Nanobody design against Protein yippee-like from Pneumocystis

Target sequence: MKEVSLKDFNSYFCICGEYSLSISTDLKNLPKRQYDNALIVNKTKHTFRITFIKQPEPLILERENGYEKRWMYTCRRCELWLAYELQGVETAKNYLYIISKALISEPFAIS

Starting nanobody, numbered sequentially along the chain: DVQLQASGGGSVQAGGSLRLSCVASQNIDSFFQMGWYRQVPGSQRERVALIRGDEKGYAGSVEGRFTISRDNAKNSIYLQMNNLKPEDSAVYYCRANDGDSYWGQGTQVTVSS

Here is the predicted structure of the unmutated complex.
């Protein structure tokens, strides 16, 4: 396995401007979940660092043919929902789902 | 200068229903997400329901009893609360987030057994 240098990482921010994610790929290269266009991070394939906070209780989302439990992650500053997992603490967690349009690459307007 | 006004609270007996309303001072299409929270004195504020686009999410304690909805023409979100229980008694707050977070004034819900 080759070591990934820090300059190969891309940093992303909550729409509020708070630093949220560094990852060893460009987010546009990640596959999208068909249901909600969430970006799929395979934890075994990517090196990443997050600052957003996993919430202890899942939310129950309505779906056309049932429901979906999501363990949400919220921005450490504004508590916006940035990401989620579909598996609770009792199973191996291979995927992190990044909510569509919740992260930006440029945290502040250039004046 | 976003303002949210929550209303519709009151007193009901267990098993009853209430409908909360939250009116925004601007078009709610501009918010990334909106939702309802509640707080009992001495406890942390907890999430009750969330709406983001067409997605609606609920805390497990209210799923199946509460329904969040949105009316863009009226710049409002609602919380229909059915089969109310004494443990649902709290001050309810609406929230909107577009990168900044905005909170409404609370509305008291009291459910007696």
């Amino acid at each position: 396995m080759k070591e990934v240098s820090l300059k190969d990482f891309n940093s992303y921010f909550c729409i509020c401007g708070e630093y949220s994610l560094s990852i060893s790929t460009d987010l546009k290269n990640l596959p999208k979940r068909q249901y909600d266009n969430a970006l799929i991070v395979n934890k075994t394939k990517h090196t990443f660092r997050i600052t957003f906070i996993k919430q202890p209780e899942p939310l129950i989302l309505e779906r056309e043919n049932g429901y979906e439990k999501r363990w949400m992650y919220t921005c450490r500053r504004c508590e916006l929902w940035l990401a989620y997992e579909l598996q609770g603490v009792e199973t191996a967690k291979n995927y992190l789902y990044i909510i569509s349009k919740a992260l930006i690459s440029e945290p502040f307007a250039i004046s | 200068d976003v303002q949210l006004q929550a209303s519709g609270g009151g007193s009901v007996q267990a098993g009853g229903s209430l409908r909360l309303s939250c009116v925004a001072s601007q078009n709610i299409d501009s918010f990334f997400q909106m939702g309802w929270y509640r707080q009992v004195p001495g406890s942390q504020r907890e999430r009750v329901a969330l709406i983001r686009g067409d997605e609606k999410g609920y805390a497990g304690s209210v799923e199946g009893r509460f329904t969040i909805s949105r009316d863009n023409a009226k710049n409002s979100i609602y919380l229909q609360m059915n089969n109310l229980k004494p443990e649902d008694s709290a001050v309810y707050y609406c929230r909107a987030n577009d990168g900044d977070s905005y909170w409404g004034q609370g509305t008291q819900v009291t459910v007696s057994s």

All structures and binding effects here are computed estimates, and none has been tested by experiment.

Round 1. Once A59->E/N97->Y is made, the binder is predicted to grip the target more loosely than the starting design does. In CDR3, Y97 keeps the asparagine's contact with target L80 and adds I15 and C78, but binder R95 loses its salt bridge to target E79. In CDR2, E59 puts a negative charge near target E57. Either change could be responsible, and both are dropped.

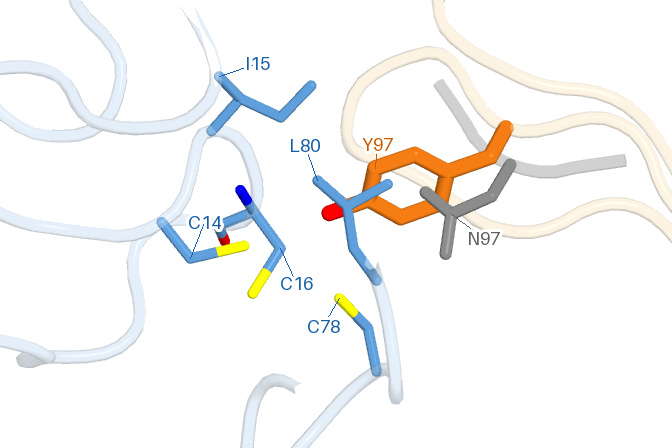
N97->Y beside target I15, C78 and L80, with the old side chain gray, the new one orange and target residues blue. These views use one predicted model apiece and draw its polar contacts as dashes; only those that persist from model to model count as bonds in the text.

Round 2. E55->V probably makes a worse binder. This CDR2 glutamate lies against target L61 and forms a salt bridge with R70, although it also sits near the like-charged D36. Valine keeps only the L61 contact, which suggests that the salt bridge is worth more than relief from the repulsion.

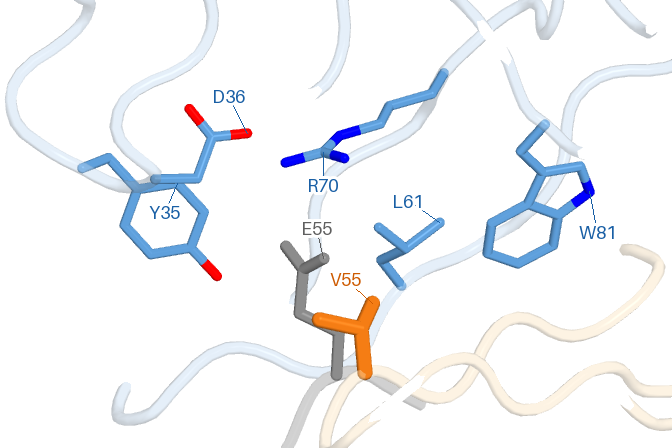
E55->V with target D36, L61 and R70.

Round 3. For Q33->H/N97->V, the predicted binding verdict is much worse. Binder Q33 in CDR1 and N97 in CDR3 both rest against L80 in a target loop. With both amides replaced, the binder cannot be placed reliably, so there are no new contacts to explain the loss.

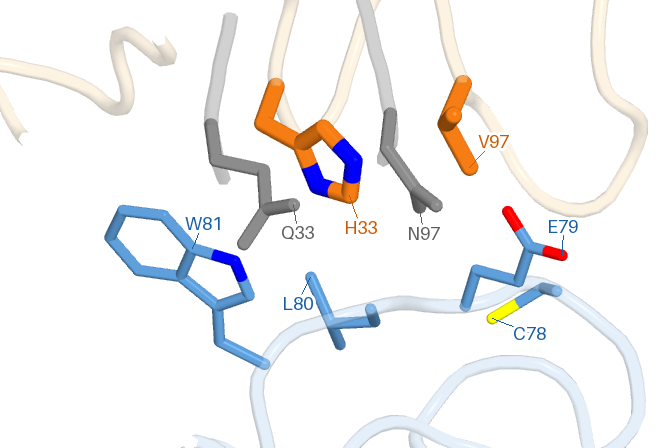
Q33->H/N97->V near target C78, E79, L80 and W81.

Round 4. With K56->Q/G57->Y in place, the binder is expected to match the best design so far, which is still the starting one. Glycine hardly reaches the target, whereas Y57 lies against target L59, L61 and W81 and hydrogen-bonds to R70. Q56 keeps the backbone hydrogen bond to target E62 but loses lysine's packing there, and binder E63 now sits near that same acid. Gains and losses may cancel, and the pair is not kept.

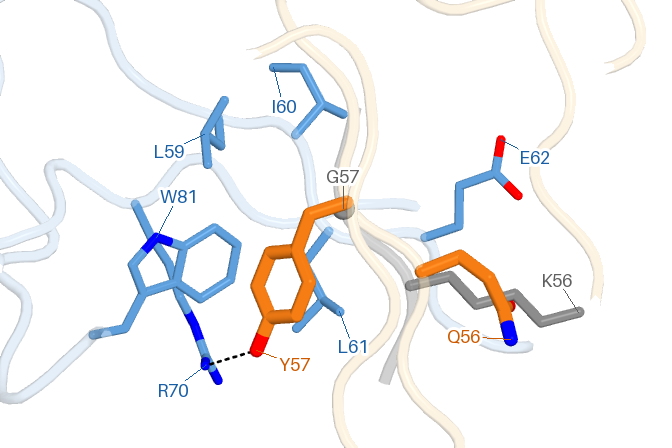
K56->Q/G57->Y with target L59, L61, E62, R70 and W81.

Round 5. Computationally, the binder carrying F32->I/R52->G binds less favorably than the best design so far. F32 in CDR1 spans target I15, L80, I99, K101 and A102, while the smaller isoleucine reaches only I15 and L80. In CDR2, R52 only grazes target I99 and S100, and glycine makes no lasting contact. Losing the broad ring is a plausible cause, though it is not tested alone.

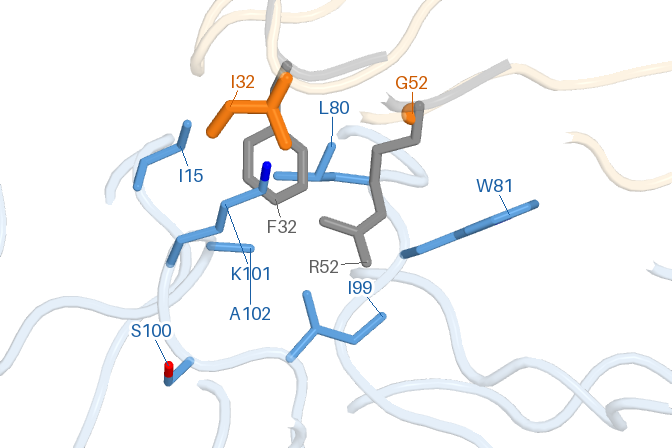
F32->I/R52->G with target I15, L80, I99, K101 and A102.

Round 6. F32->L/Q33->F is predicted to reduce affinity sharply compared with the best design so far. The pair removes the ring that covers target I15 and L80, and replaces the adjacent glutamine, also against L80, with a bulky hydrophobe. No dependable bound structure emerges, so the cause stays open.

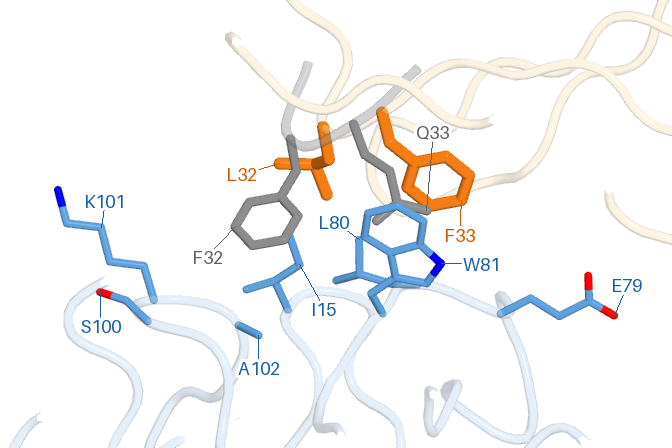
F32->L/Q33->F near target I15, L80, W81 and K101.

Round 7. Once R52->W/G99->T is made, the binder should grip about as tightly as the best design so far, according to the prediction. W52 reaches target L61 and W81, but binder E55 leaves L61 and trades its salt bridge with target R70 for one with R63. The large indole may gain contact at its neighbor's expense. In CDR3, T99 only brushes target I15 and C16, as glycine does. Neither change is kept.

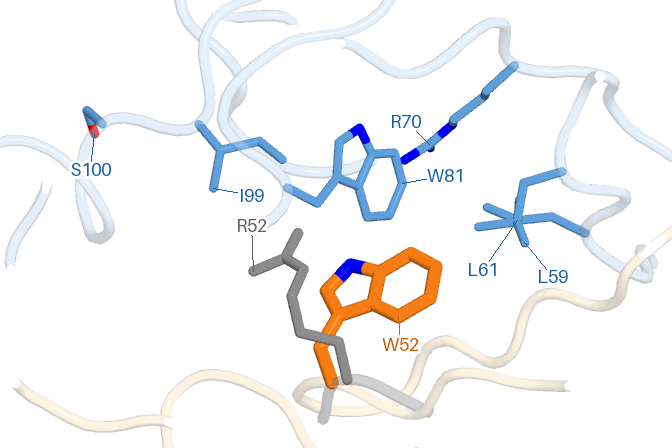
R52->W with target L61, R70, W81 and I99.

Round 8. K56->N/G57->S probably makes a far worse binder. In the best design so far, K56 pairs backbone to backbone with E62 on a target strand, and G57 passes lightly over target I60 and L61. The variant has no trustworthy placement. Small polar side chains may suit this partly hydrophobic strand poorly, but that is conjecture.

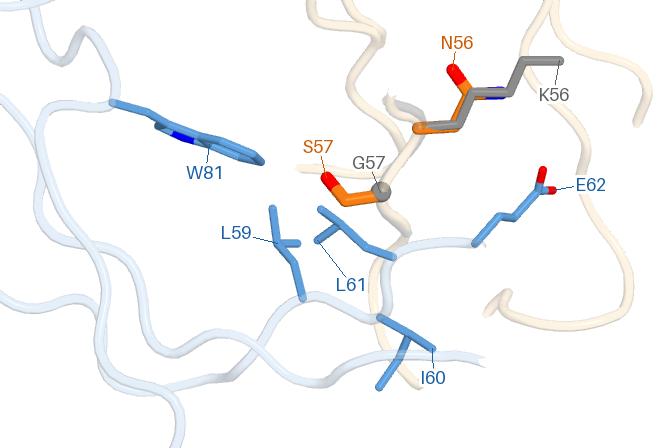
K56->N/G57->S, laid onto the earlier design's pose, beside target I60, L61 and E62.

Round 9. For R52->Y, the predicted binding verdict is an improvement. Where arginine scarcely meets the target, tyrosine sets its ring against target W81 and I99 and hydrogen-bonds to R70. A ring with a polar tip appears to suit this mixed surface. The gain comes even though binder K56 loses its backbone bond to target E62, Y58 its packing on E62, and R95 its salt bridge to E79. This becomes the best design so far.

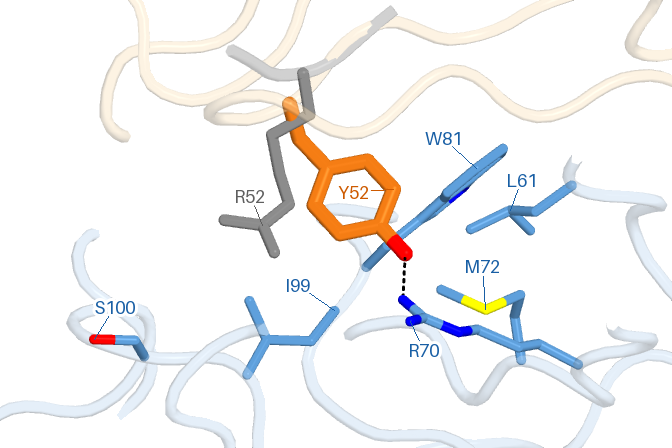
R52->Y with target R70, W81 and I99.

Round 10. With D98->S in place, the binder is expected to match the best design so far. Both aspartate and serine at this CDR3 position only skim target I15. Binder R95 regains its salt bridge to target E79 without a clear benefit, so that bridge may not be decisive by itself. The change is set aside.

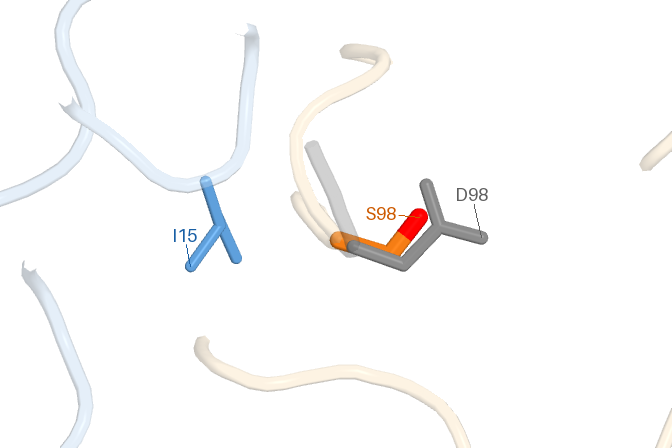
D98->S beside target I15.

Round 11. Computationally, the binder carrying G57->F/D100->N binds more favorably than the best design so far. F57 fills space that glycine leaves open against target L59, L61, R70 and W81. Around it, binder Y52 gains a hydrogen bond to the backbone of target W81, E55 gains one to Y35, and K56 recovers its backbone bond to E62. Position 100 in CDR3 stays clear of the target, so the ring is the likelier contributor, though it is not isolated. Tyrosine covers the same patch in round 4 with no net gain, but with different neighbors. Both changes are carried forward.

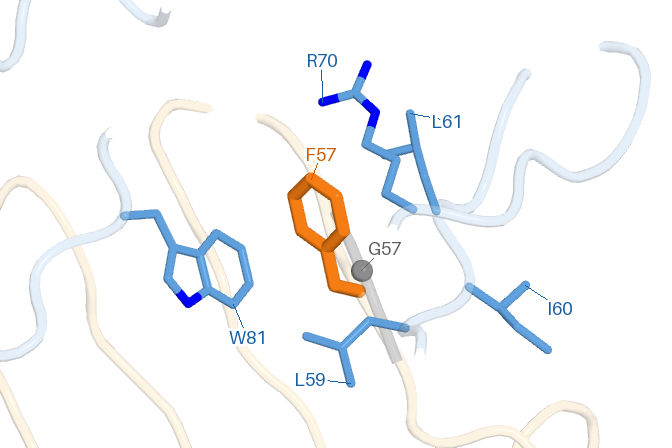
G57->F with target L59, L61, R70 and W81.

Round 12. Y58->M/N97->Y is predicted to reduce affinity greatly compared with the best design so far. Before the change, Y58 in CDR2 shares a backbone hydrogen bond with target I60, while N97 touches target L80 and hydrogen-bonds to the backbone of C78. The variant's position on the target is too uncertain to show which replacement does the damage.

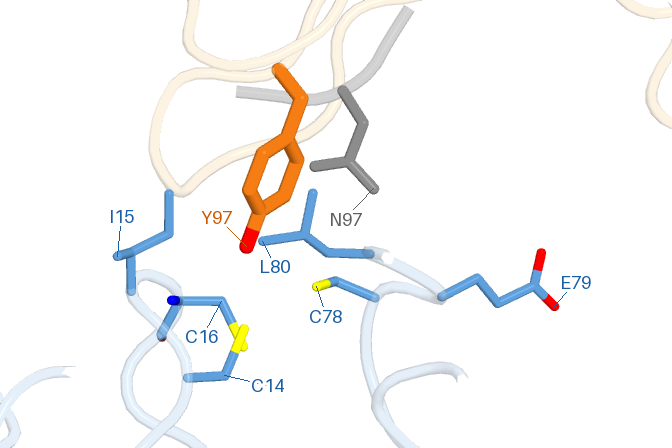
N97->Y near target I15, C78 and L80.

Round 13. Once L50->Y is made, the binder is predicted to hold the target about as tightly as the best design so far does. Leucine and tyrosine at this CDR2 position both lean on target W81. The larger ring and its hydroxyl find no new partner, and leucine stays.

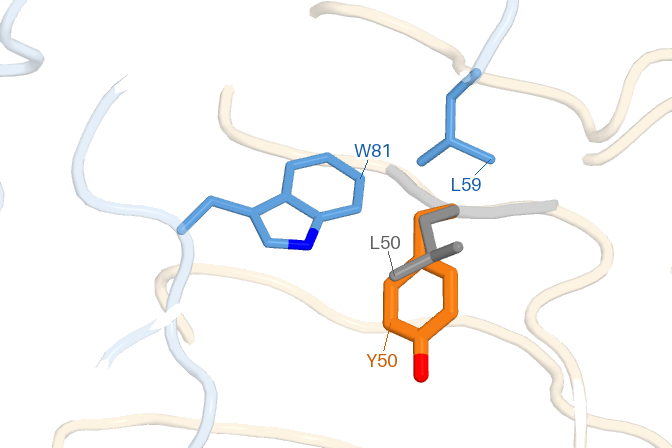
L50->Y with target L59 and W81.

Round 14. L50->M/D98->S probably makes a better binder. M50 rests on target W81 as leucine does, and S98 remains at the fringe of target I15, so the contacts do not explain the gain. D98->S alone is neutral on the earlier design in round 10, which hints that flexible methionine fits the indole better, although the changes may act together. The pair joins the best design so far.

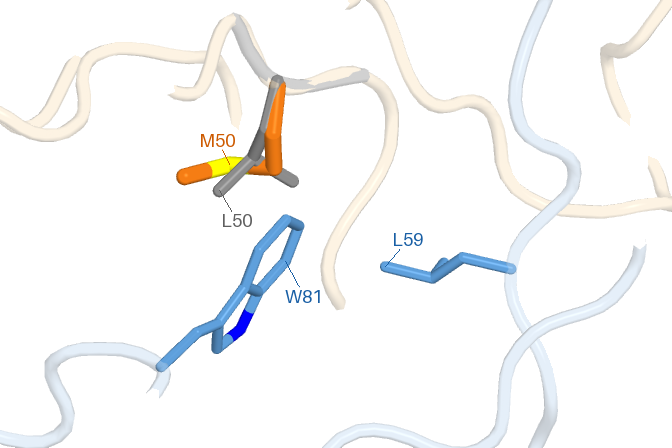
L50->M with target L59 and W81.

Round 15. For Y58->I, the predicted binding verdict is much worse, and no reliable complex is obtained. Binder Y58 meets target I60 through its backbone, which isoleucine could also offer, so that bond does not account for the result. Methionine here is also part of a large loss in round 12. The tyrosine side chain may help hold CDR2 in shape for pairing with the target strand.

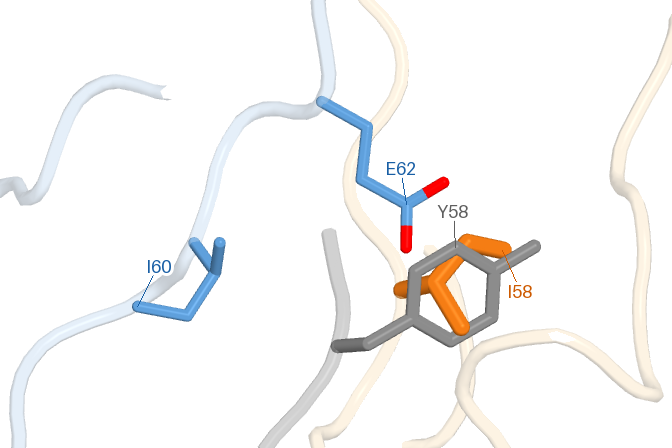
Y58->I with target I60 and E62.

Round 16. With E55->W/R95->Y in place, the binder is expected to fall far short of the best design so far. W55 spreads over target Y35, D36, L61, E62, R63 and R70, but gives up the salt bridge to R70 and the hydrogen bond to Y35. In CDR3, Y95 loses arginine's salt bridge to target E79 and its bond to the C78 backbone, which binder S101 now takes up. Binder R47 and Y52 also lose their hydrogen bonds to target Q55 and W81. Broader contact apparently cannot replace these matched polar pairs.

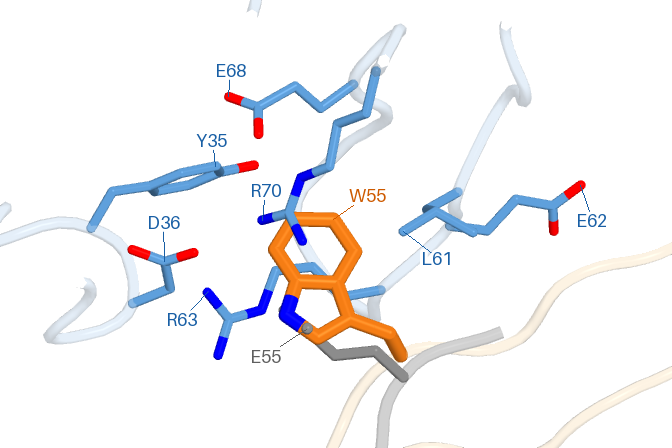
E55->W with target Y35, D36, L61, R63 and R70.

Round 17. Computationally, the binder carrying N97->R/G99->W binds far less favorably than the best design so far. R97 keeps the hydrogen bond to the target's C78 backbone but leaves L80, while W99 presses on target I15 and C16. In CDR1, F32 loses contact with target K101, and Q33 loses both L80 and its bond to the W81 backbone. The added bulk in CDR3 may push CDR1 out of place.

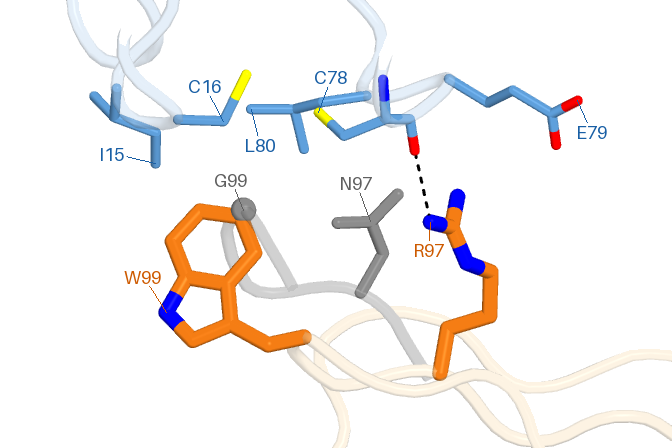
N97->R/G99->W with target I15, C16, C78 and L80.

The best design overall comes from round 14. It carries L50->M/R52->Y/G57->F/D98->S/D100->N and is predicted, with a confidently modeled interface, to bind far better than the starting nanobody.

Final sequence: DVQLQASGGGSVQAGGSLRLSCVASQNIDSFFQMGWYRQVPGSQRERVAMIYGDEKFYAGSVEGRFTISRDNAKNSIYLQMNNLKPEDSAVYYCRANSGNSYWGQGTQVTVSS

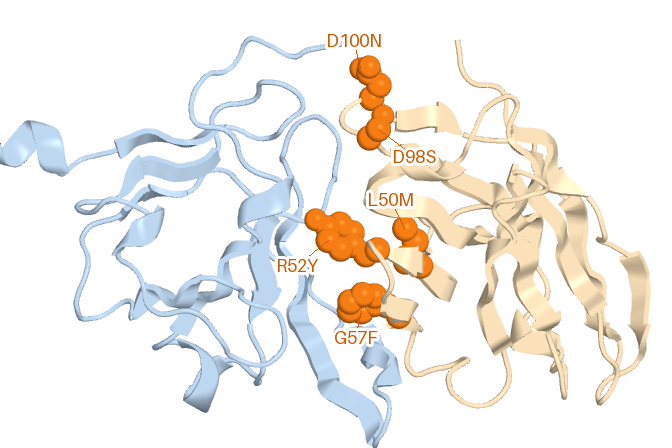
The whole final complex, with the target pale blue, the binder pale orange and the side chains that differ from the start as orange spheres.

The predictions favor a binder that surrounds target W81 and the nearby L59, L61 and I99 with hydrophobic CDR2 side chains: methionine at 50, tyrosine at 52 and phenylalanine at 57. Tyrosine at 52, which also offers a hydrogen bond, is the only gain shown by a single change. The predictions also favor keeping glutamate at binder position 55, opposite target R70, and tyrosine at 58, where CDR2 runs along target I60 to E62.

On the target's C78 to W81 loop, the favored binder residues are the original ones: a ring at 32, amides at 33 and 97, and arginine at 95, although all are varied only in pairs. Framework R47 and E63 meet target Q55 and I60 but are never varied. The changes to avoid, on these predictions, are replacing E55 with an uncharged hydrophobe, making Y58 aliphatic, and adding bulk to CDR3 at the cost of its polar bonds or the CDR1 contacts.